Engineer: The target is a fibroblast growth factor 1-like protein from Phylloxeroidea: MDQQKTHQTTKKKENENIEKTLQCGELSVQFVKDTHNTTSVTNSPMRHYGRRMKLNCRSGYCLAILPDGTVTSSDDDLNKFCVIEFTSMLPGHVRIRGVESNLYLAMNKQSILYGESNPKKKSTIFIEQPQGPYSTFLSFKHQHKNWFVAIKKNGKIKLGSQTRRGQNSTNFLPLMV

The starting minibinder has 63 residues: DRQYRYLLRFLERFVRNGFAPPSREELEDLKASLEYLAKRGISEDDSVFRSAERIYEEYEEQQ

Computed backbone of the complex, before any changes:
Amino acid sequence: MDQQKTHQTTKKKENENIEKTLQCGELSVQFVKDTHNTTSVTNSPMRHYGRRMKLNCRSGYCLAILPDGTVTSSDDDLNKFCVIEFTSMLPGHVRIRGVESNLYLAMNKQSILYGESNPKKKSTIFIEQPQGPYSTFLSFKHQHKNWFVAIKKNGKIKLGSQTRRGQNSTNFLPLMV
Amino acid sequence: DRQYRYLLRFLERFVRNGFAPPSREELEDLKASLEYLAKRGISEDDSVFRSAERIYEEYEEQQ
Repeated sequence: MDQQKTHQTTKKKENENIEKTLQCGELSVQFVKDTHNTTSVTNSPMRHYGRRMKLNCRSGYCLAILPDGTVTSSDDDLNKFCVIEFTSMLPGHVRIRGVESNLYLAMNKQSILYGESNPKKKSTIFIEQPQGPYSTFLSFKHQHKNWFVAIKKNGKIKLGSQTRRGQNSTNFLPLMV
Repeated sequence: DRQYRYLLRFLERFVRNGFAPPSREELEDLKASLEYLAKRGISEDDSVFRSAERIYEEYEEQQ
């Protein structure tokens, strides 16, 4: 009884099915989580992968999620509100939880980042895409507008509506702590 | 594993140095560590390995 994953094969073809699976949120088959894990070792690192990390923006700041729901940045290596954990969904789709605040990064219709307490909202889903050696995080709910998470060089959070692919302010290096 | 820890520390320094391009010696050491770990079967999706590999590729053929 091997299972195969026949699961969709997909491999990931899931472009279109991804959407369904992601919203699955609703269907996230617990038992299988097709989150690709089916491929054997998917990247399950023995080293805290998926555990505590900081999102180091190329602008020189880490993203921080404060307990009052404010999203800001910090250049202090010891700032505990910069510690986050990714929750994997399906390929390339993540939620980002601030460990100390227990709030999830989210983006609203005005393209403002905030900390959301309900992780099931679509506003908390981001599409992680590579950009050179960095990752970018595109709002899933607002993806047709191309709104990214970004921190300006002066340390202020940039509104998603002022972002576009390729800006250094959208480039992050996630790094385990 | 010593080579994996080298990659992690390299990434930490890269961030601390403001993302400045790595030196030639750093790129050579990075290449050696990446090749060693790849031969030992590290997952290509490992986040530390993948990040380090992308930095190497960006700067070794900086065009």

What is the site like?

Analyst: The target's strands supply M53, N56, C57, P130, Y134, L173, P174, L175 and M176, and its loops add R47, R51, R58, G132 and P133. The starting binder has no reliable placement on it. All structures and binding effects here are computed and would need testing by experiment.

Engineer: Round 1 swaps a binder loop residue, F19Y. What happens?

Analyst: F19 has no assignable contacts yet. The modelled interaction stays about the same. With the added hydroxyl, the binder still lacks a dependable pose.

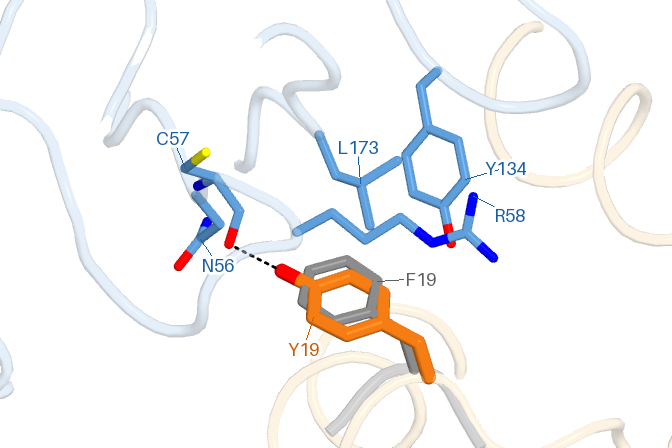
F19Y, with the old side chain gray, the new one orange, and target N56, C57, R58, Y134 and L173 blue. The close-ups each come from a single predicted structure, whose polar contacts are dashed; the text counts only contacts that most of the models share.

Engineer: And V48I/Y59D, in helix 3?

Analyst: Neither old residue has known partners. The modelled interaction gets weaker. Placement remains uncertain, so contacts cannot explain why.

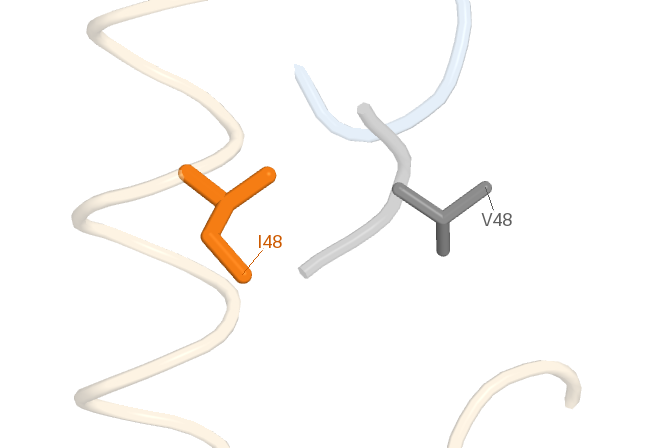
V48I, with no target residue close enough to show.

Engineer: What about R16W, in helix 1?

Analyst: The arginine's contacts are likewise unknown. Trading its charge for a large ring weakens the modelled interaction, with no trustworthy pose to interpret.

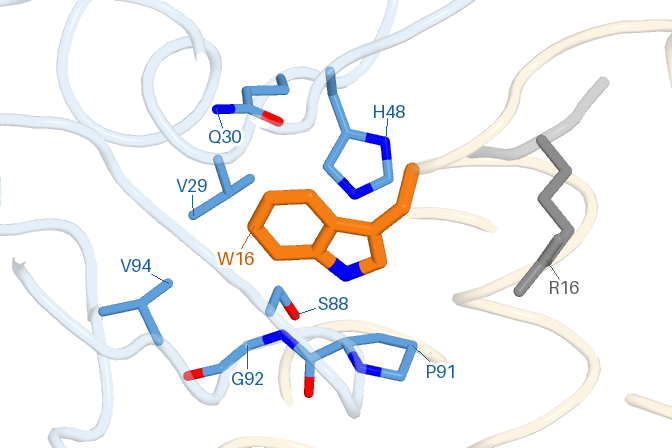
R16W, with target residues including V29, H48 and P91.

Engineer: Round 4 is E53L, in helix 3.

Analyst: E53 has no defined partner. The modelled interaction gets much stronger, and this becomes the current lead. L53 makes no lasting target contact, so the effect seems indirect. Leucine may stabilize the helix or its packing within the binder.

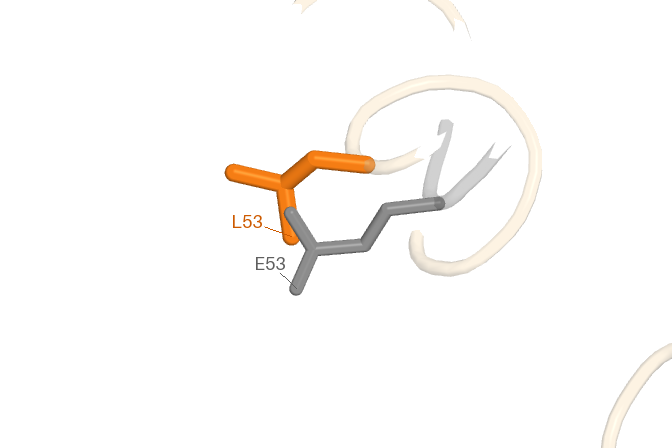
E53L, with no target residue within drawing range.

Engineer: On that lead, what does Y4I do?

Analyst: Y4, in helix 1, grazes target M176. The modelled interaction becomes much weaker. I4 has no stable contact and the binder shifts. So light a touch hardly explains the loss; the ring may also support the fold.

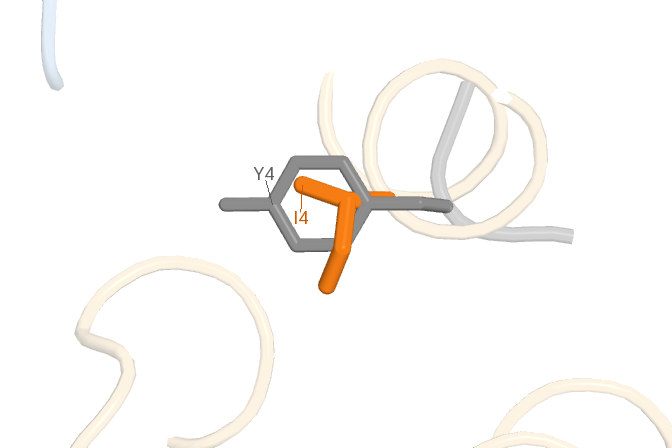
Y4I, with no target residue near enough to draw.

Engineer: How about S51N, in helix 3?

Analyst: S51 brushes target L173 and P174. The swap strengthens the modelled interaction and is kept. In a shifted pose, N51 rests against L173 and hydrogen-bonds to the backbone of P174. The longer amide probably reaches a backbone group that serine cannot.

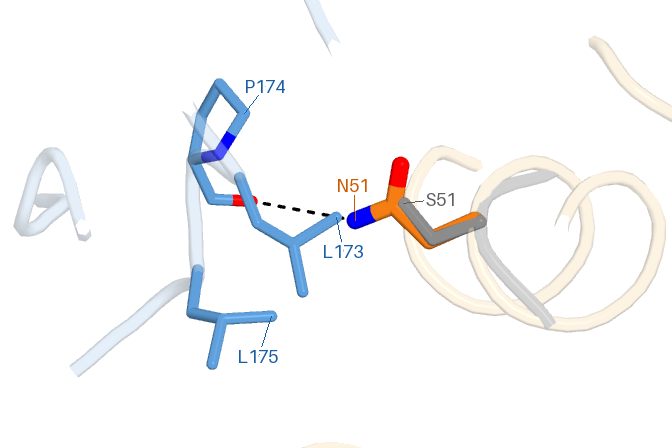
S51N beside target L173, P174 and L175.

Engineer: Round 7 combines D1M/S47F.

Analyst: D1, at the binder's tip, has no regular partner, while S47 in helix 3 lightly touches target M53 and M176. The modelled interaction gets weaker. The new methionine stays free, but F47 lies against target H48, M53 and F86, and a shift brings binder V15 onto target L175. Added contacts need not help, and either swap could be responsible.

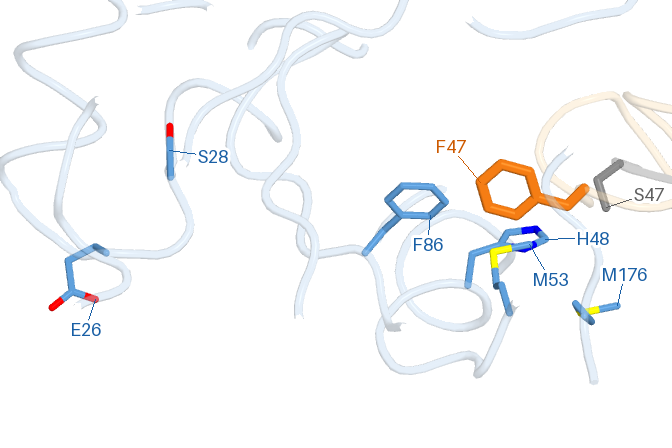
S47F, with target residues including H48, M53, F86 and M176.

Engineer: And D1S by itself?

Analyst: Again, D1 has no consistent target contact. The result is a weaker modelled interaction. The pose moves, yet serine finds no partner either. Both replacements here remove a negative charge, which might favor the start of helix 1, but the contacts offer no explanation.

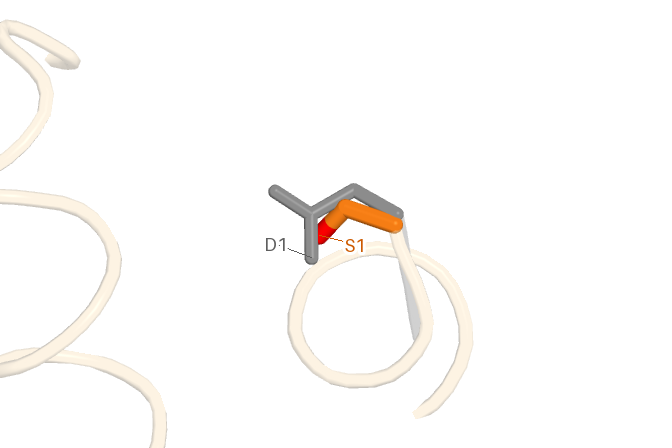
D1S, with no target residue close enough to show.

Engineer: What does F19L do in round 9?

Analyst: In the current lead, F19 nestles against target N56, C57, R58 and Y134. The modelled interaction gets much weaker, and the binder loses its reliable placement. Leucine is hydrophobic too, but probably cannot replace a flat ring against the tyrosine and arginine.

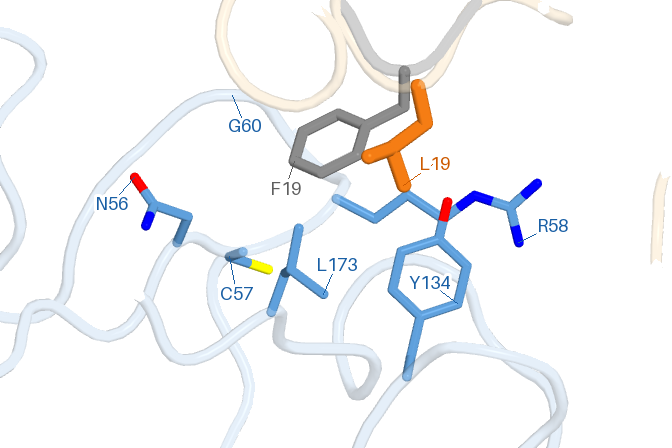
F19L, with target residues including N56, C57, R58 and Y134.

Engineer: Next is E44V/D45H, in the loop before helix 3.

Analyst: Neither acid holds onto the target. The modelled interaction is essentially unchanged, so the lead stays. The pose shifts, but neither replacement engages, suggesting that these positions contribute little directly.

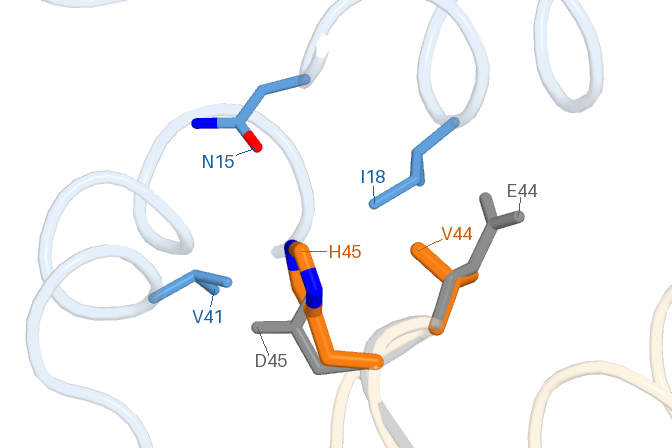
E44V/D45H with target N15, I18 and V41.

Engineer: And S47P/V48T?

Analyst: S47 skims target M53 and M176, and V48 just reaches M176. The modelled interaction gets stronger, and both swaps join the lead. P47 sits against target R51 and M53, T48 still only grazes M176, and the adjusted pose brings binder F19 onto target L173. Proline may steady the start of helix 3 while offering a compact nonpolar surface, though neither swap is tested alone.

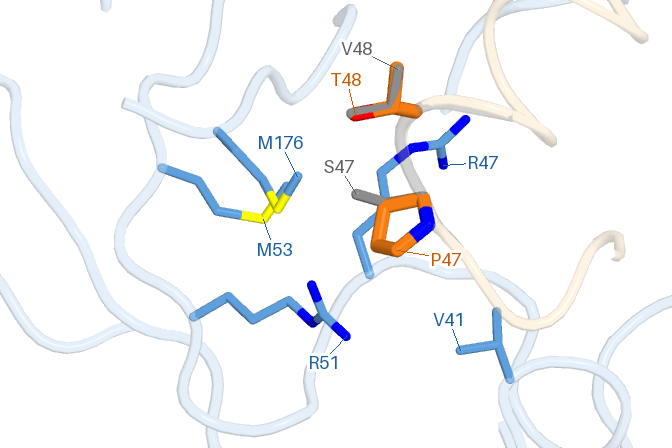
S47P/V48T, with target residues including R51, M53 and M176.

Engineer: Round 12 is F19W.

Analyst: F19 now contacts target C57, R58, Y134 and L173. The modelled interaction comes out much weaker. Tryptophan keeps those partners and adds target N56, N171 and F172, but the binder moves. Its P47 gains target M176, while its F14 loses target Y134 and its I55 loses target P133. The larger ring seems to pry other parts of the interface away.

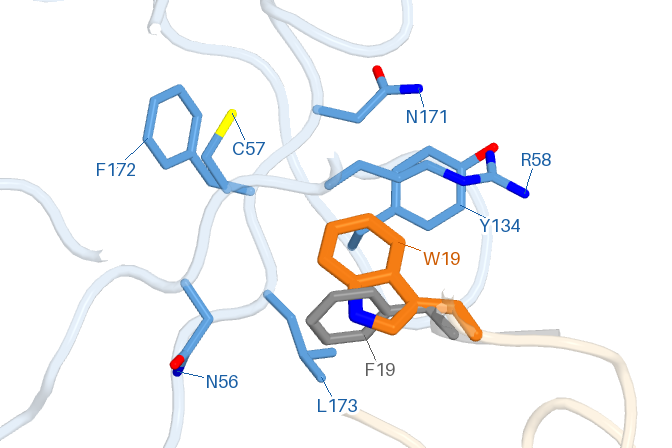
F19W among target N56, C57, R58, Y134, N171, F172 and L173.

Engineer: What about K31R, in helix 2?

Analyst: K31 has no persistent target contact. The modelled interaction gets much weaker, and the pose becomes uncertain. The charge is preserved, and the contacts do not explain this loss.

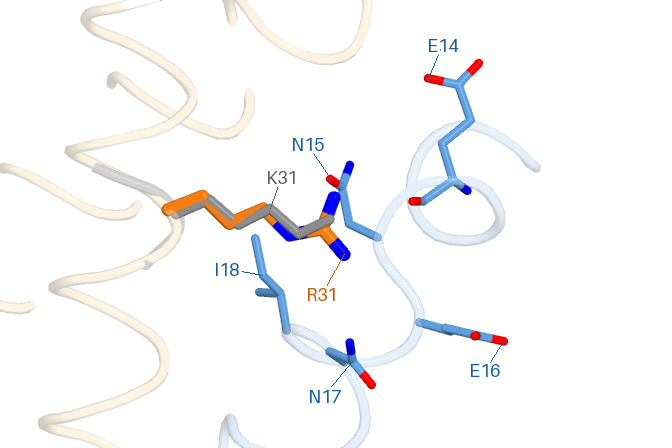
K31R with target E14, N15, E16, N17 and I18.

Engineer: How does V15H/F19D fare?

Analyst: V15, in helix 1, leans on target N56, and F19 on C57, R58, Y134 and L173. Together the swaps weaken the modelled interaction. In a different pose, H15 meets target N56 and L175, while D19 forms a salt bridge with R58 and both touches and hydrogen-bonds to Y134. These polar bonds may not repay the lost ring burial, although the histidine could share the blame.

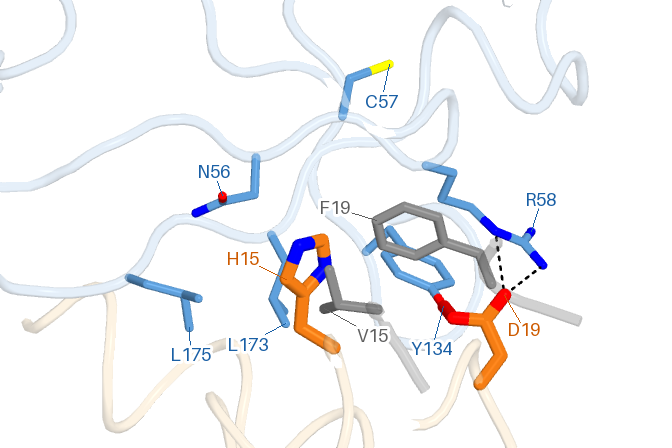
V15H/F19D, with target residues including N56, R58, Y134 and L175.

Engineer: Round 15 brings R50F/Y56L, in helix 3.

Analyst: Binder R50 brushes target R47, and Y56 has no steady partner on the target. A much weaker modelled interaction follows. The binder sits differently, with F50 against target R47, R51 and M176, and L56 unengaged. The new ring may favor a poorer arrangement, or losing Y56 may disturb the fold.

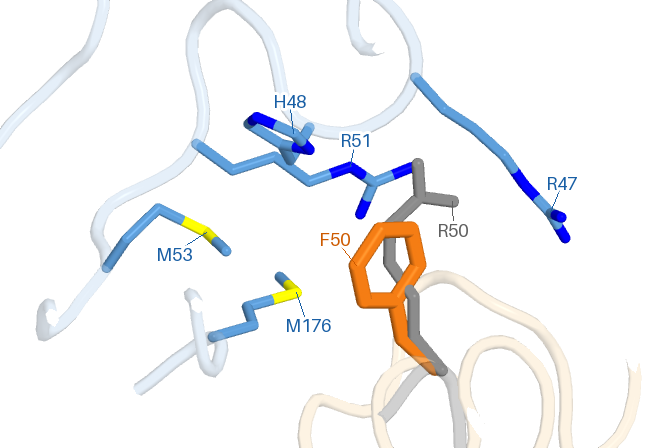
R50F, with target residues including R47, R51 and M176.

Engineer: And K39E, in helix 2?

Analyst: K39 makes no sustained target contact. The modelled interaction holds about level, and the swap is not kept. E39 also finds no partner, though a shift puts binder P47 against target M176. Charge here appears to matter little.

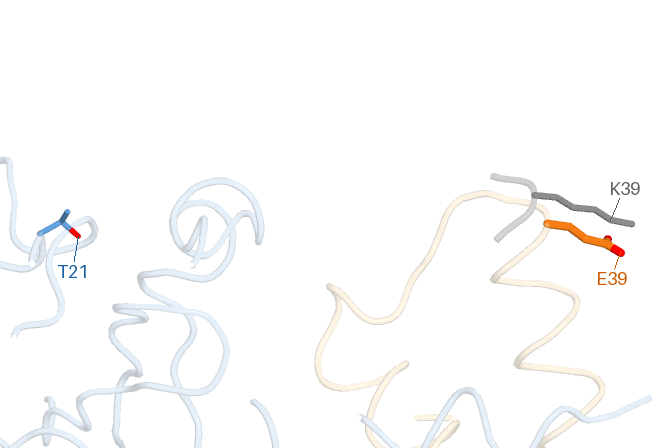
K39E with target T21.

Engineer: What does F19L do on the current lead?

Analyst: F19 starts against target C57, R58, Y134 and L173. As in round 9, the modelled interaction gets much weaker and no dependable pose remains. The same result on two leads supports a need for the ring.

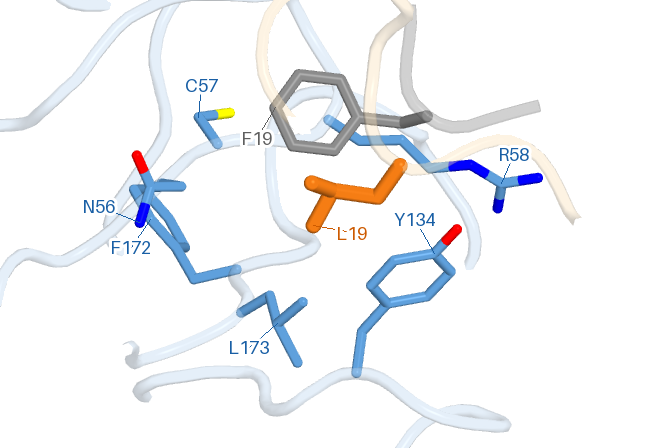
F19L, with target residues including C57, R58, Y134 and L173.

Engineer: Which design comes out best overall?

Analyst: The one carrying S47P/V48T/N51 and L53, or in full S47P/V48T/S51N/E53L. Its modelled interaction is much stronger than the start's, and its interface is confidently predicted. Its sequence is: DRQYRYLLRFLERFVRNGFAPPSREELEDLKASLEYLAKRGISEDDPTFRNALRIYEEYEEQQ

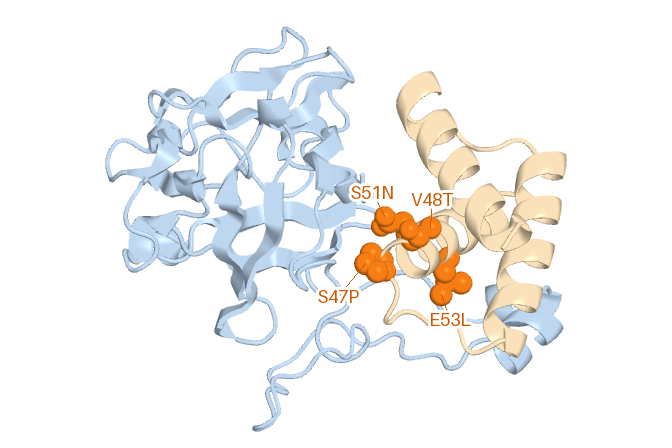
The final complex, with the target pale blue, the binder pale orange, and side chains that differ from the start as orange spheres.

Engineer: So what does this target want from a binder?

Analyst: The predictions favor largely nonpolar packing plus a hydrogen bond to the target's backbone. Binder position 19 prefers phenylalanine against target C57, R58, Y134 and L173. From helix 1, hydrophobic L11 meets target L175, F14 meets Y134 and L173, and V15 meets N56.

In helix 3, they favor asparagine at 51 for the backbone of target P174, and compact P47, accompanied by T48, against target R51 and M53. Binder R54, I55 and E58 gather around target P133, while leucine at 53 appears to help indirectly.

They disfavor leucine or tryptophan at 19, and tyrosine there is untested in a well-placed binder. Aspartate at 19 and phenylalanine at 47 or 50 also look unfavorable, though each appears only in a pair. Binder D1, Y4 and K31 seem best retained, since the swaps tried there weaken predicted binding even though these residues have little or no contact with the target.